Designing a minibinder for a Streptomyces Clostridial hydrophobic W protein

The target is Clostridial hydrophobic W from Streptomyces, possibly a single domain of it: MAEAATEEVKVCYRAHVAGKGWMEWNCNGQFAGTVGENRAIEAMDIQVWGRGYFCADAHIRNVGWQAPYGDCVASGQVKRVGTVGQALPMEAVRITLSYGSLEGIGHVQDIGWIGPFRGDHITVGTTGQGKNLELVTLKVIG

The starting binder has 66 residues: MMTFKEFLDLLDKSFPGIIKEYKEENGIAEDEEFDIGDLVNNFLTPEQRELFWEKFVEYVESKNEQ

Folding the sequences together gives this model.
């Protein structure tokens, strides 16, 4: 049998941060965003491998969820959520895997570290409180 | 809720002196703020990051459950 082209299981993401622009890509438990700098995440790019298609969405200050049913993308493709260049903070990010499980922790302005959130559908952040999401860390755990 | 100070304390308990070492390597004064993401993402070894992740997740969970 030819060597199996098994897809690596991982999640990668990067944050567009107020006053900094796009920061580096981070994967599997690395930290995307900042703490102690009072800087909101405004957008995220997200990729998940090895768990089929995935969907993602952002809850944006004074807007709400951008896409209540979310656009989904194939494994390994980049899904962008949030906005760039509009100075609109994200308050939360939600991600759905077609199967498997994510674990997520966030840092929310004026609240602190929140989570862990676990499952095939997670929301990292808060809604309806006007609190900026500042940092996200994600890991595929099942 | 776990605070930012508690996060820094956990980091230093996990790897005593790691924050001071990071600051010295990067020319950051001891009382100066620093990029915790860079420390976690790039300064910790992969083994240290996995160990820290386990401690961090457990700590956050315990503080949020009360």

All structures and binding outcomes here come from computation, not measurement.

The binder's Asn41 hydrogen-bonds with target Gln30 and Phe31, and its Arg49 rests against Gln30. Would N41D+R49L outcompete the starting design? No, it is predicted to lose. No reliable pose emerges, so contacts cannot show which substitution is responsible.

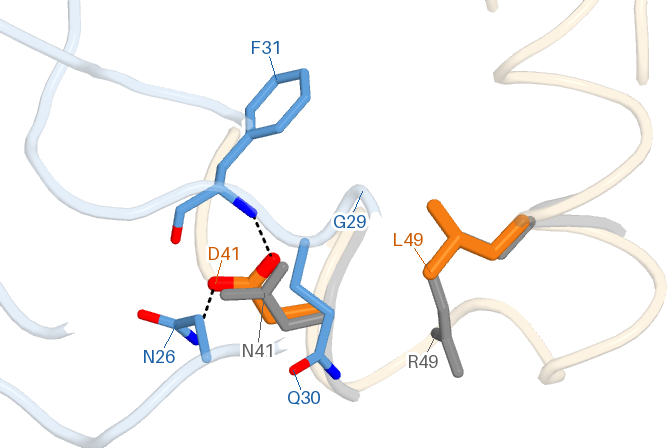
N41D+R49L near target Gln30 and Phe31, with old side chains gray, new ones orange and target residues blue. Here and below, any dashes link polar atoms that lie close in one sampled model; the text counts only contacts that most of the models share.

Binder Met1 touches target Ile111 and Ile114. Does M1I make a weaker binder? It is predicted to be stronger, in fact, and becomes the current lead. Ile1 meets target Ile111 and Gly112, where a less flexible side chain may settle more easily.

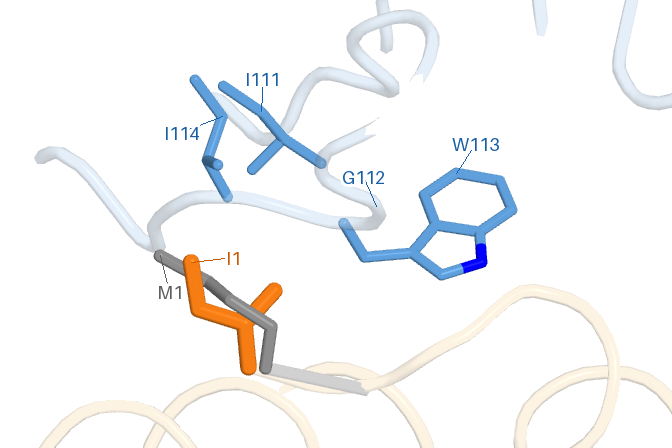
M1I beside target Ile111, Gly112 and Ile114.

Binder Asn64 hydrogen-bonds to the backbone of target Gly115. Does N64Q give better affinity than the current lead? No, predicted affinity is about equal, so Asn64 stays. The longer amide reaches the backbone of target Trp113 instead, apparently an even trade.

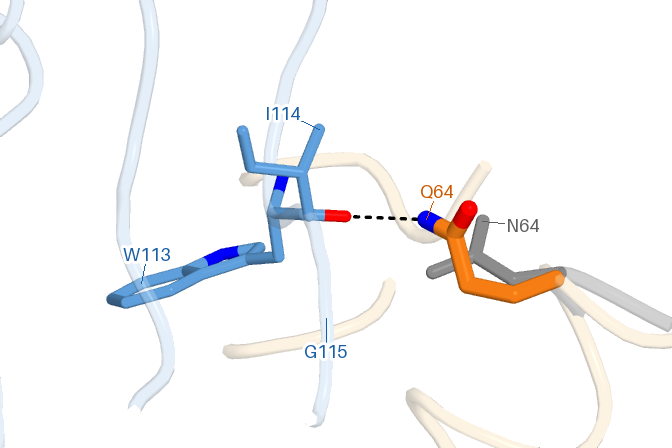
N64Q beside target Trp113 and Gly115.

Phe4, in the binder's first helix, lies against target Val35 and Gly36. Does F4M weaken or strengthen binding? Neither, in the prediction, and Phe4 stays. Methionine touches target Val35 and Trp113, perhaps offsetting binder Met2's lost backbone hydrogen bond.

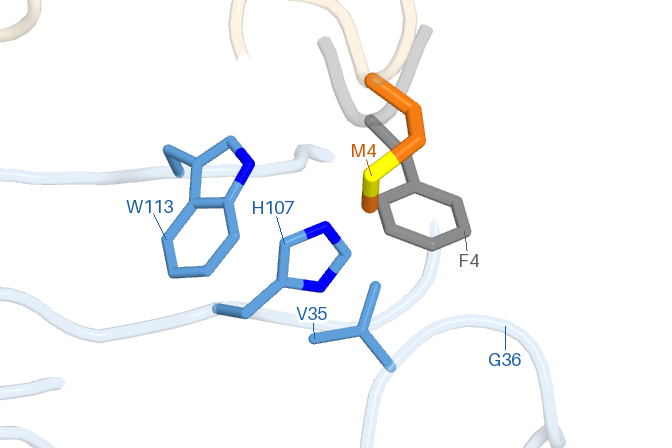
F4M near target Val35, Gly36 and Trp113.

Ile36, in the binder's third helix, contacts target Phe31, Val35 and Trp113. What happens to binding with I36S? Predicted binding decreases. Serine only grazes Val35 and is probably too small and polar for this greasy patch.

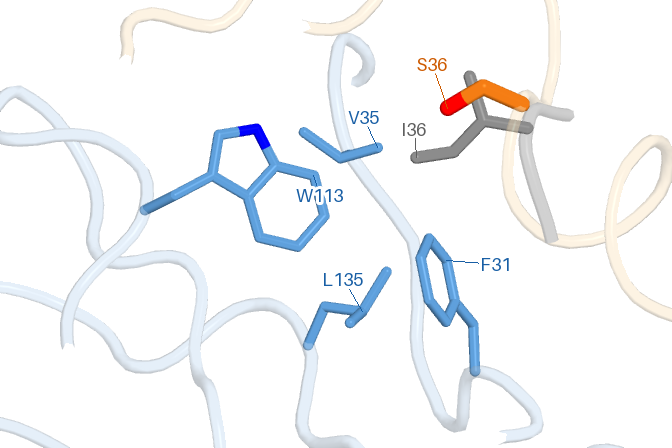
I36S among target Phe31, Val35 and Trp113.

Phe56, in the binder's fourth helix, nestles against target Phe31, Ile105 and Trp113. True or false: would F56W outperform the current lead? False, it is predicted to fall far behind. No dependable pose results; the larger ring may not fit.

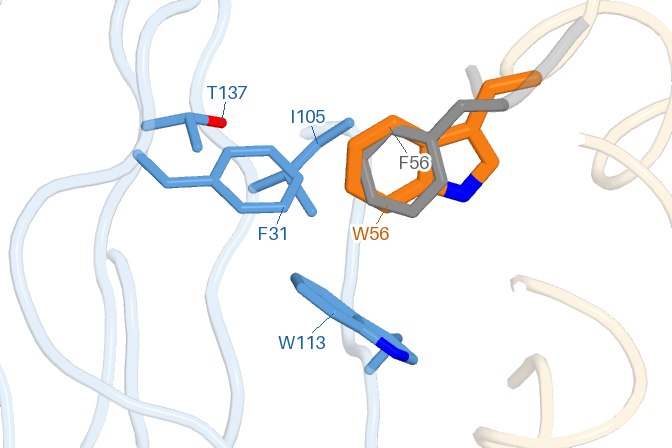
F56W among target Phe31, Ile105 and Trp113.

Binder Val60 touches target Ile105, Gly115 and Pro116. Would V60A outcompete the current lead? No, it is expected to lose badly. The binder's placement becomes uncertain, perhaps because alanine leaves a gap that valine fills.

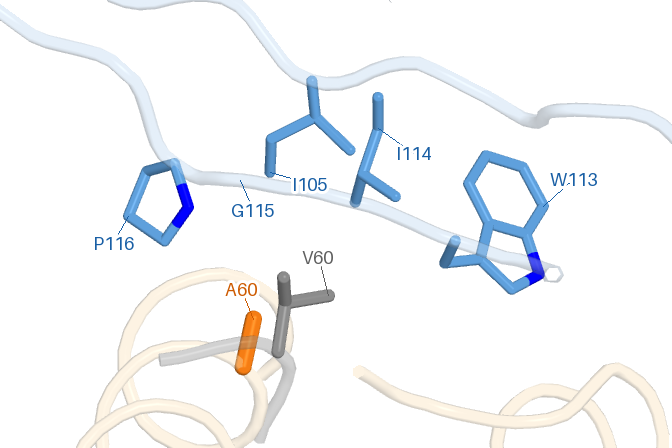
V60A near target Ile105, Gly115 and Pro116.

Binder Phe7 leans on target Phe31 and Trp113. Does F7A make a weaker binder? Yes, much weaker by prediction. Ala7 makes no lasting target contact, and binder Ile36 loses target Val35 and Trp113, suggesting that the ring also supports its neighbors.

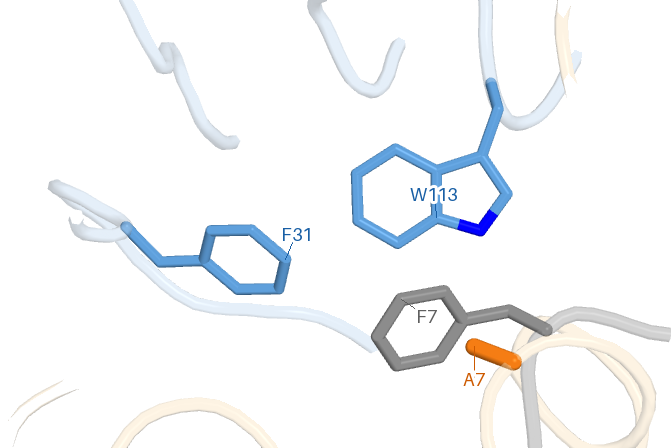
F7A beside target Phe31 and Trp113.

Binder Trp53 contacts target Gly29, Thr137 and Lys139 and hydrogen-bonds to Glu103, while binder Phe56 meets target Phe31, Ile105 and Trp113. Does W53Y+F56L improve affinity? No, computed affinity is far poorer. Tyr53 keeps the hydrogen bond but loses Thr137, and Leu56 reaches only Phe31. Reduced coverage is the likely cause, though the two effects cannot be separated.

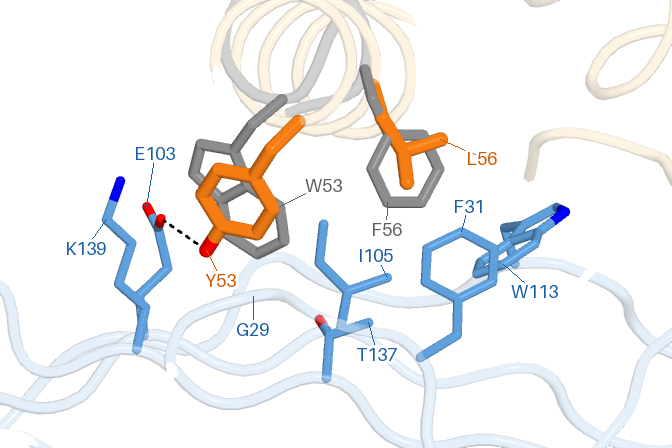
W53Y+F56L with target Phe31, Glu103, Ile105, Trp113 and Thr137.

The binder's Phe7 and Ile36 both touch target Phe31 and Trp113. Does F7W+I36F weaken or strengthen binding? It greatly weakens predicted binding. The model offers no trustworthy pose; either larger side chain, or both, might crowd the shared patch.

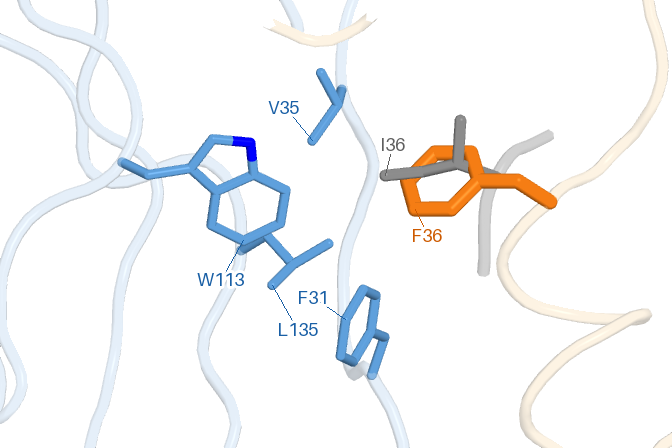
I36F near target Phe31, Val35 and Trp113.

Binder Ile1 sits against target Ile111 and Gly112. What happens with I1V? Modelled binding stays put, and Ile1 remains. Valine touches the same residues, so isoleucine's extra carbon seems dispensable.

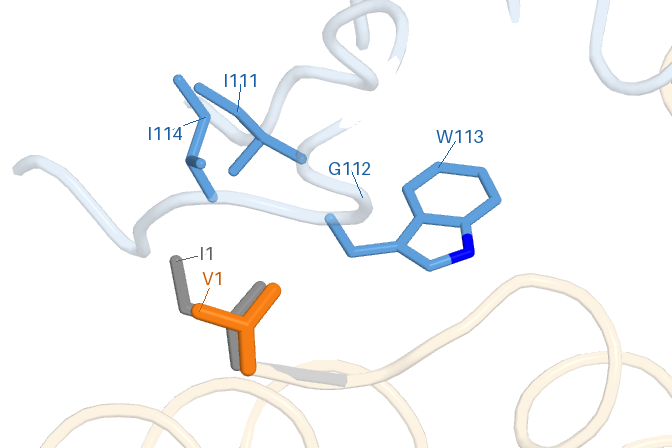
I1V beside target Ile111 and Gly112.

Binder Phe4 still contacts target Val35 and Gly36. Is it true that F4L would outperform the current lead? No, the two are predicted to tie, and Phe4 is kept. Leucine retains Val35, as methionine does, suggesting that this position needs no aromatic ring.

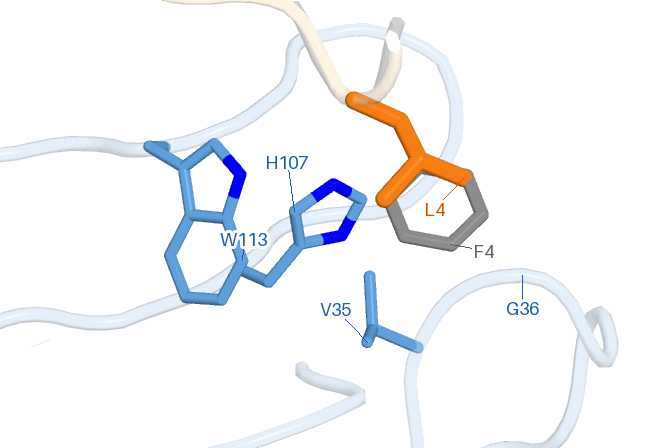
F4L near target Val35 and Gly36.

Binder Ile36 spans target Phe31, Val35 and Trp113. Would I36L outcompete the current lead? Yes, it is predicted to, and the substitution is carried forward with M1I. Leu36 touches only Phe31, but binder Asn41 and Phe52 now join it there, and binder Arg49 meets target Gln30. Meanwhile, the binder's Ile1 contacts and Met2 backbone hydrogen bond disappear. Leucine branches farther from the backbone, which may let the helices seat better around Phe31.

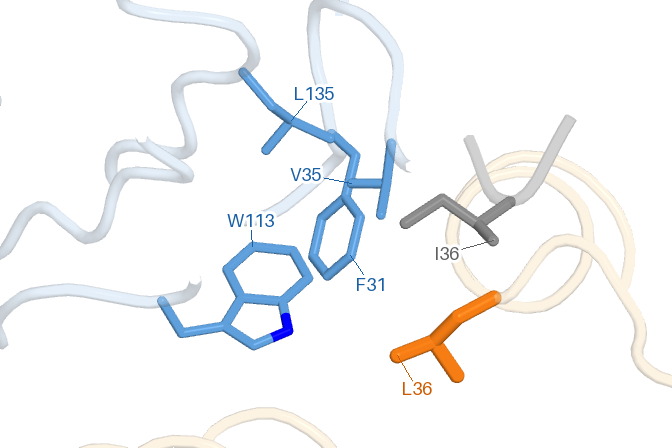
I36L among target Phe31, Val35 and Trp113.

Binder Glu61 touches target Pro116 and forms a salt bridge with Arg118, while binder Lys63 has no consistent target contact. Does E61R+K63L make a weaker binder? No, it is predicted to be stronger and becomes the current lead. Arg61 keeps Pro116 without the salt bridge, and Leu63 replaces binder Tyr59 against target Trp113. That nonpolar contact may help, but neither substitution can be credited alone.

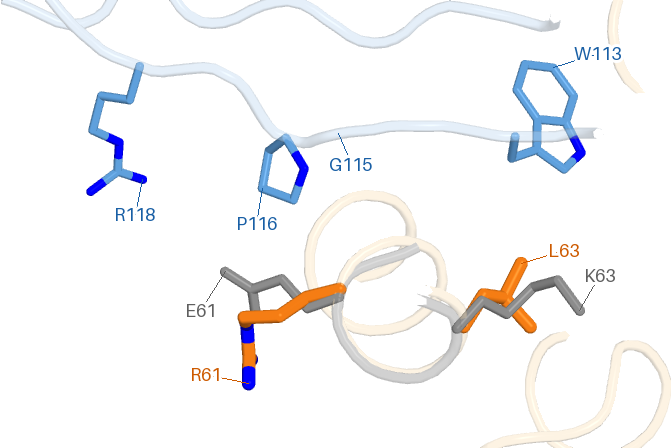
E61R+K63L near target Trp113, Pro116 and Arg118.

Binder Asn41 hydrogen-bonds with target Asn26, Gln30 and Phe31, and binder Asn64 with the backbone of target Gly115. Does N41L+N64Y give better affinity? No, predicted affinity is far poorer. No credible pose remains to inspect, but losing the amides, which can pair with exposed backbone, is a plausible cause.

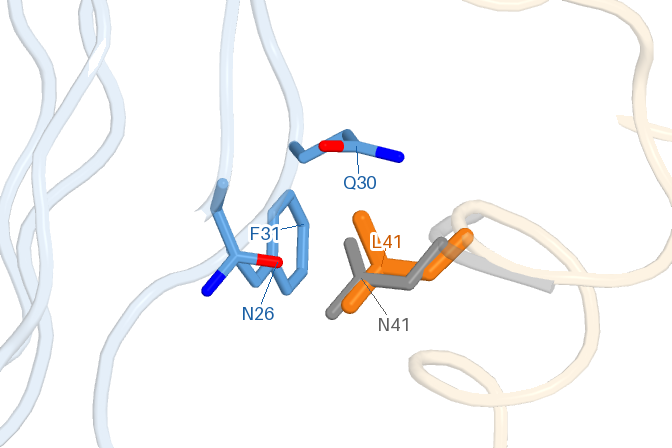
N41L, laid onto the earlier design's pose, near target Asn26, Gln30 and Phe31.

Binder Gly37 brushes target Phe31, and binder Arg49 lies along target Gln30. Does G37K+R49I weaken or strengthen binding? It sharply weakens modelled binding. Lys37 reaches target Phe31 and Gly33, and Ile49 shifts to target Gly29. Binder Phe52 and Leu63 lose their contacts with Phe31 and Trp113 respectively, which may explain the drop without singling out either substitution.

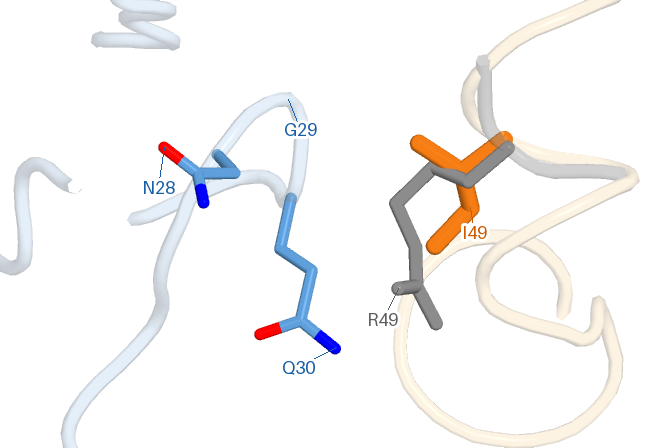
R49I beside target Gly29 and Gln30.

With binder Arg49 still against target Gln30, what happens with R49H alone? Predicted binding decreases. Histidine hydrogen-bonds to the backbone of target Gly29 but leaves Gln30, and binder Asn41 loses its bond to target Asn26. Arginine's longer reach may suit this loop better.

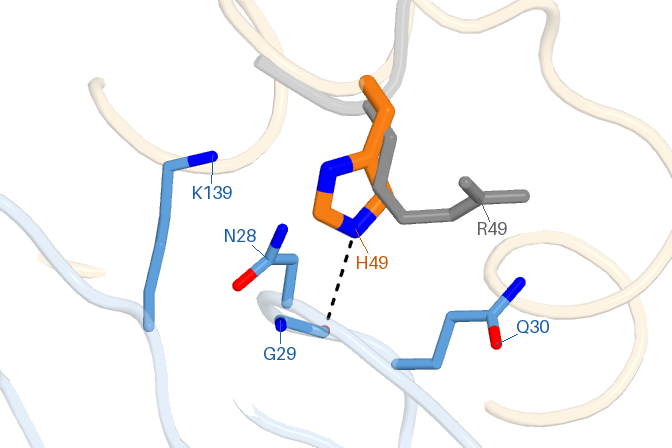
R49H beside target Gly29 and Gln30.

Binder Leu36 touches target Phe31, while binder Trp53 covers target Gly29, Glu103, Thr137, Leu138 and Lys139. True or false: would L36Q+W53L outperform the current lead? False, it is predicted to do far worse. Gln36 holds no stable target contact, and Leu53 keeps only Gly29, giving up the Glu103 hydrogen bond. Either loss could contribute.

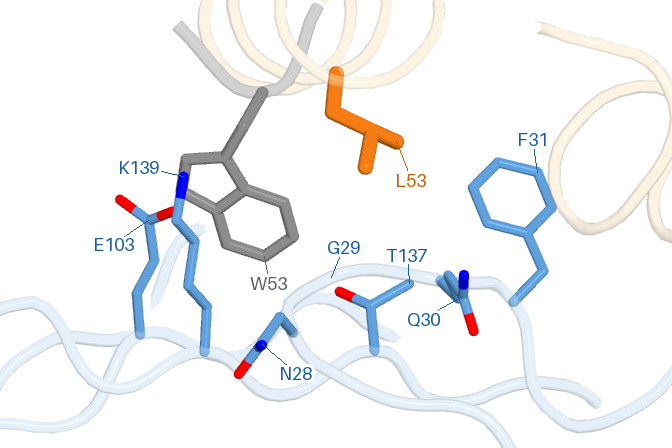
W53L near target Gly29, Glu103, Thr137 and Lys139.

The best design overall is M1I+I36L+E61R+K63L, with a confidently modelled interface and far better predicted binding than the start: IMTFKEFLDLLDKSFPGIIKEYKEENGIAEDEEFDLGDLVNNFLTPEQRELFWEKFVEYVRSLNEQ

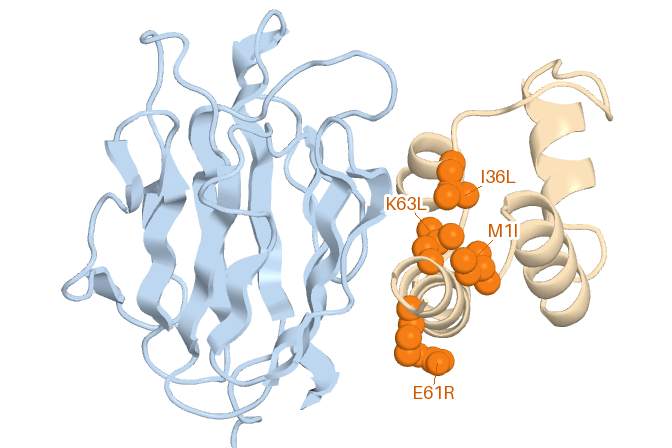
The final complex, with the target pale blue, the binder pale orange and side chains that differ from the start as orange spheres.

The predictions favor a binder whose third and fourth helices cover target Phe31, Ile105 and Trp113 with well-fitted nonpolar side chains: leucine at 36, phenylalanine at 56 and valine at 60, joined by Val40 and Phe52. They also favor keeping binder Phe7, although it is not among the final contacts. Binder Trp53 offers both a broad ring and a hydrogen bond to target Glu103, but its evidence comes only from paired substitutions, as does that for Arg61 with Leu63.

Around this core, the predictions favor binder Asn41 and Arg49 against the target loop containing Gln30, and an amide at binder position 64 for backbone hydrogen bonding. Binder positions 1 and 4 tolerate some nonpolar swaps. The changes to avoid, by these predictions, are shrinking or overfilling the core, making it polar, and replacing both amides at 41 and 64 with more hydrophobic side chains.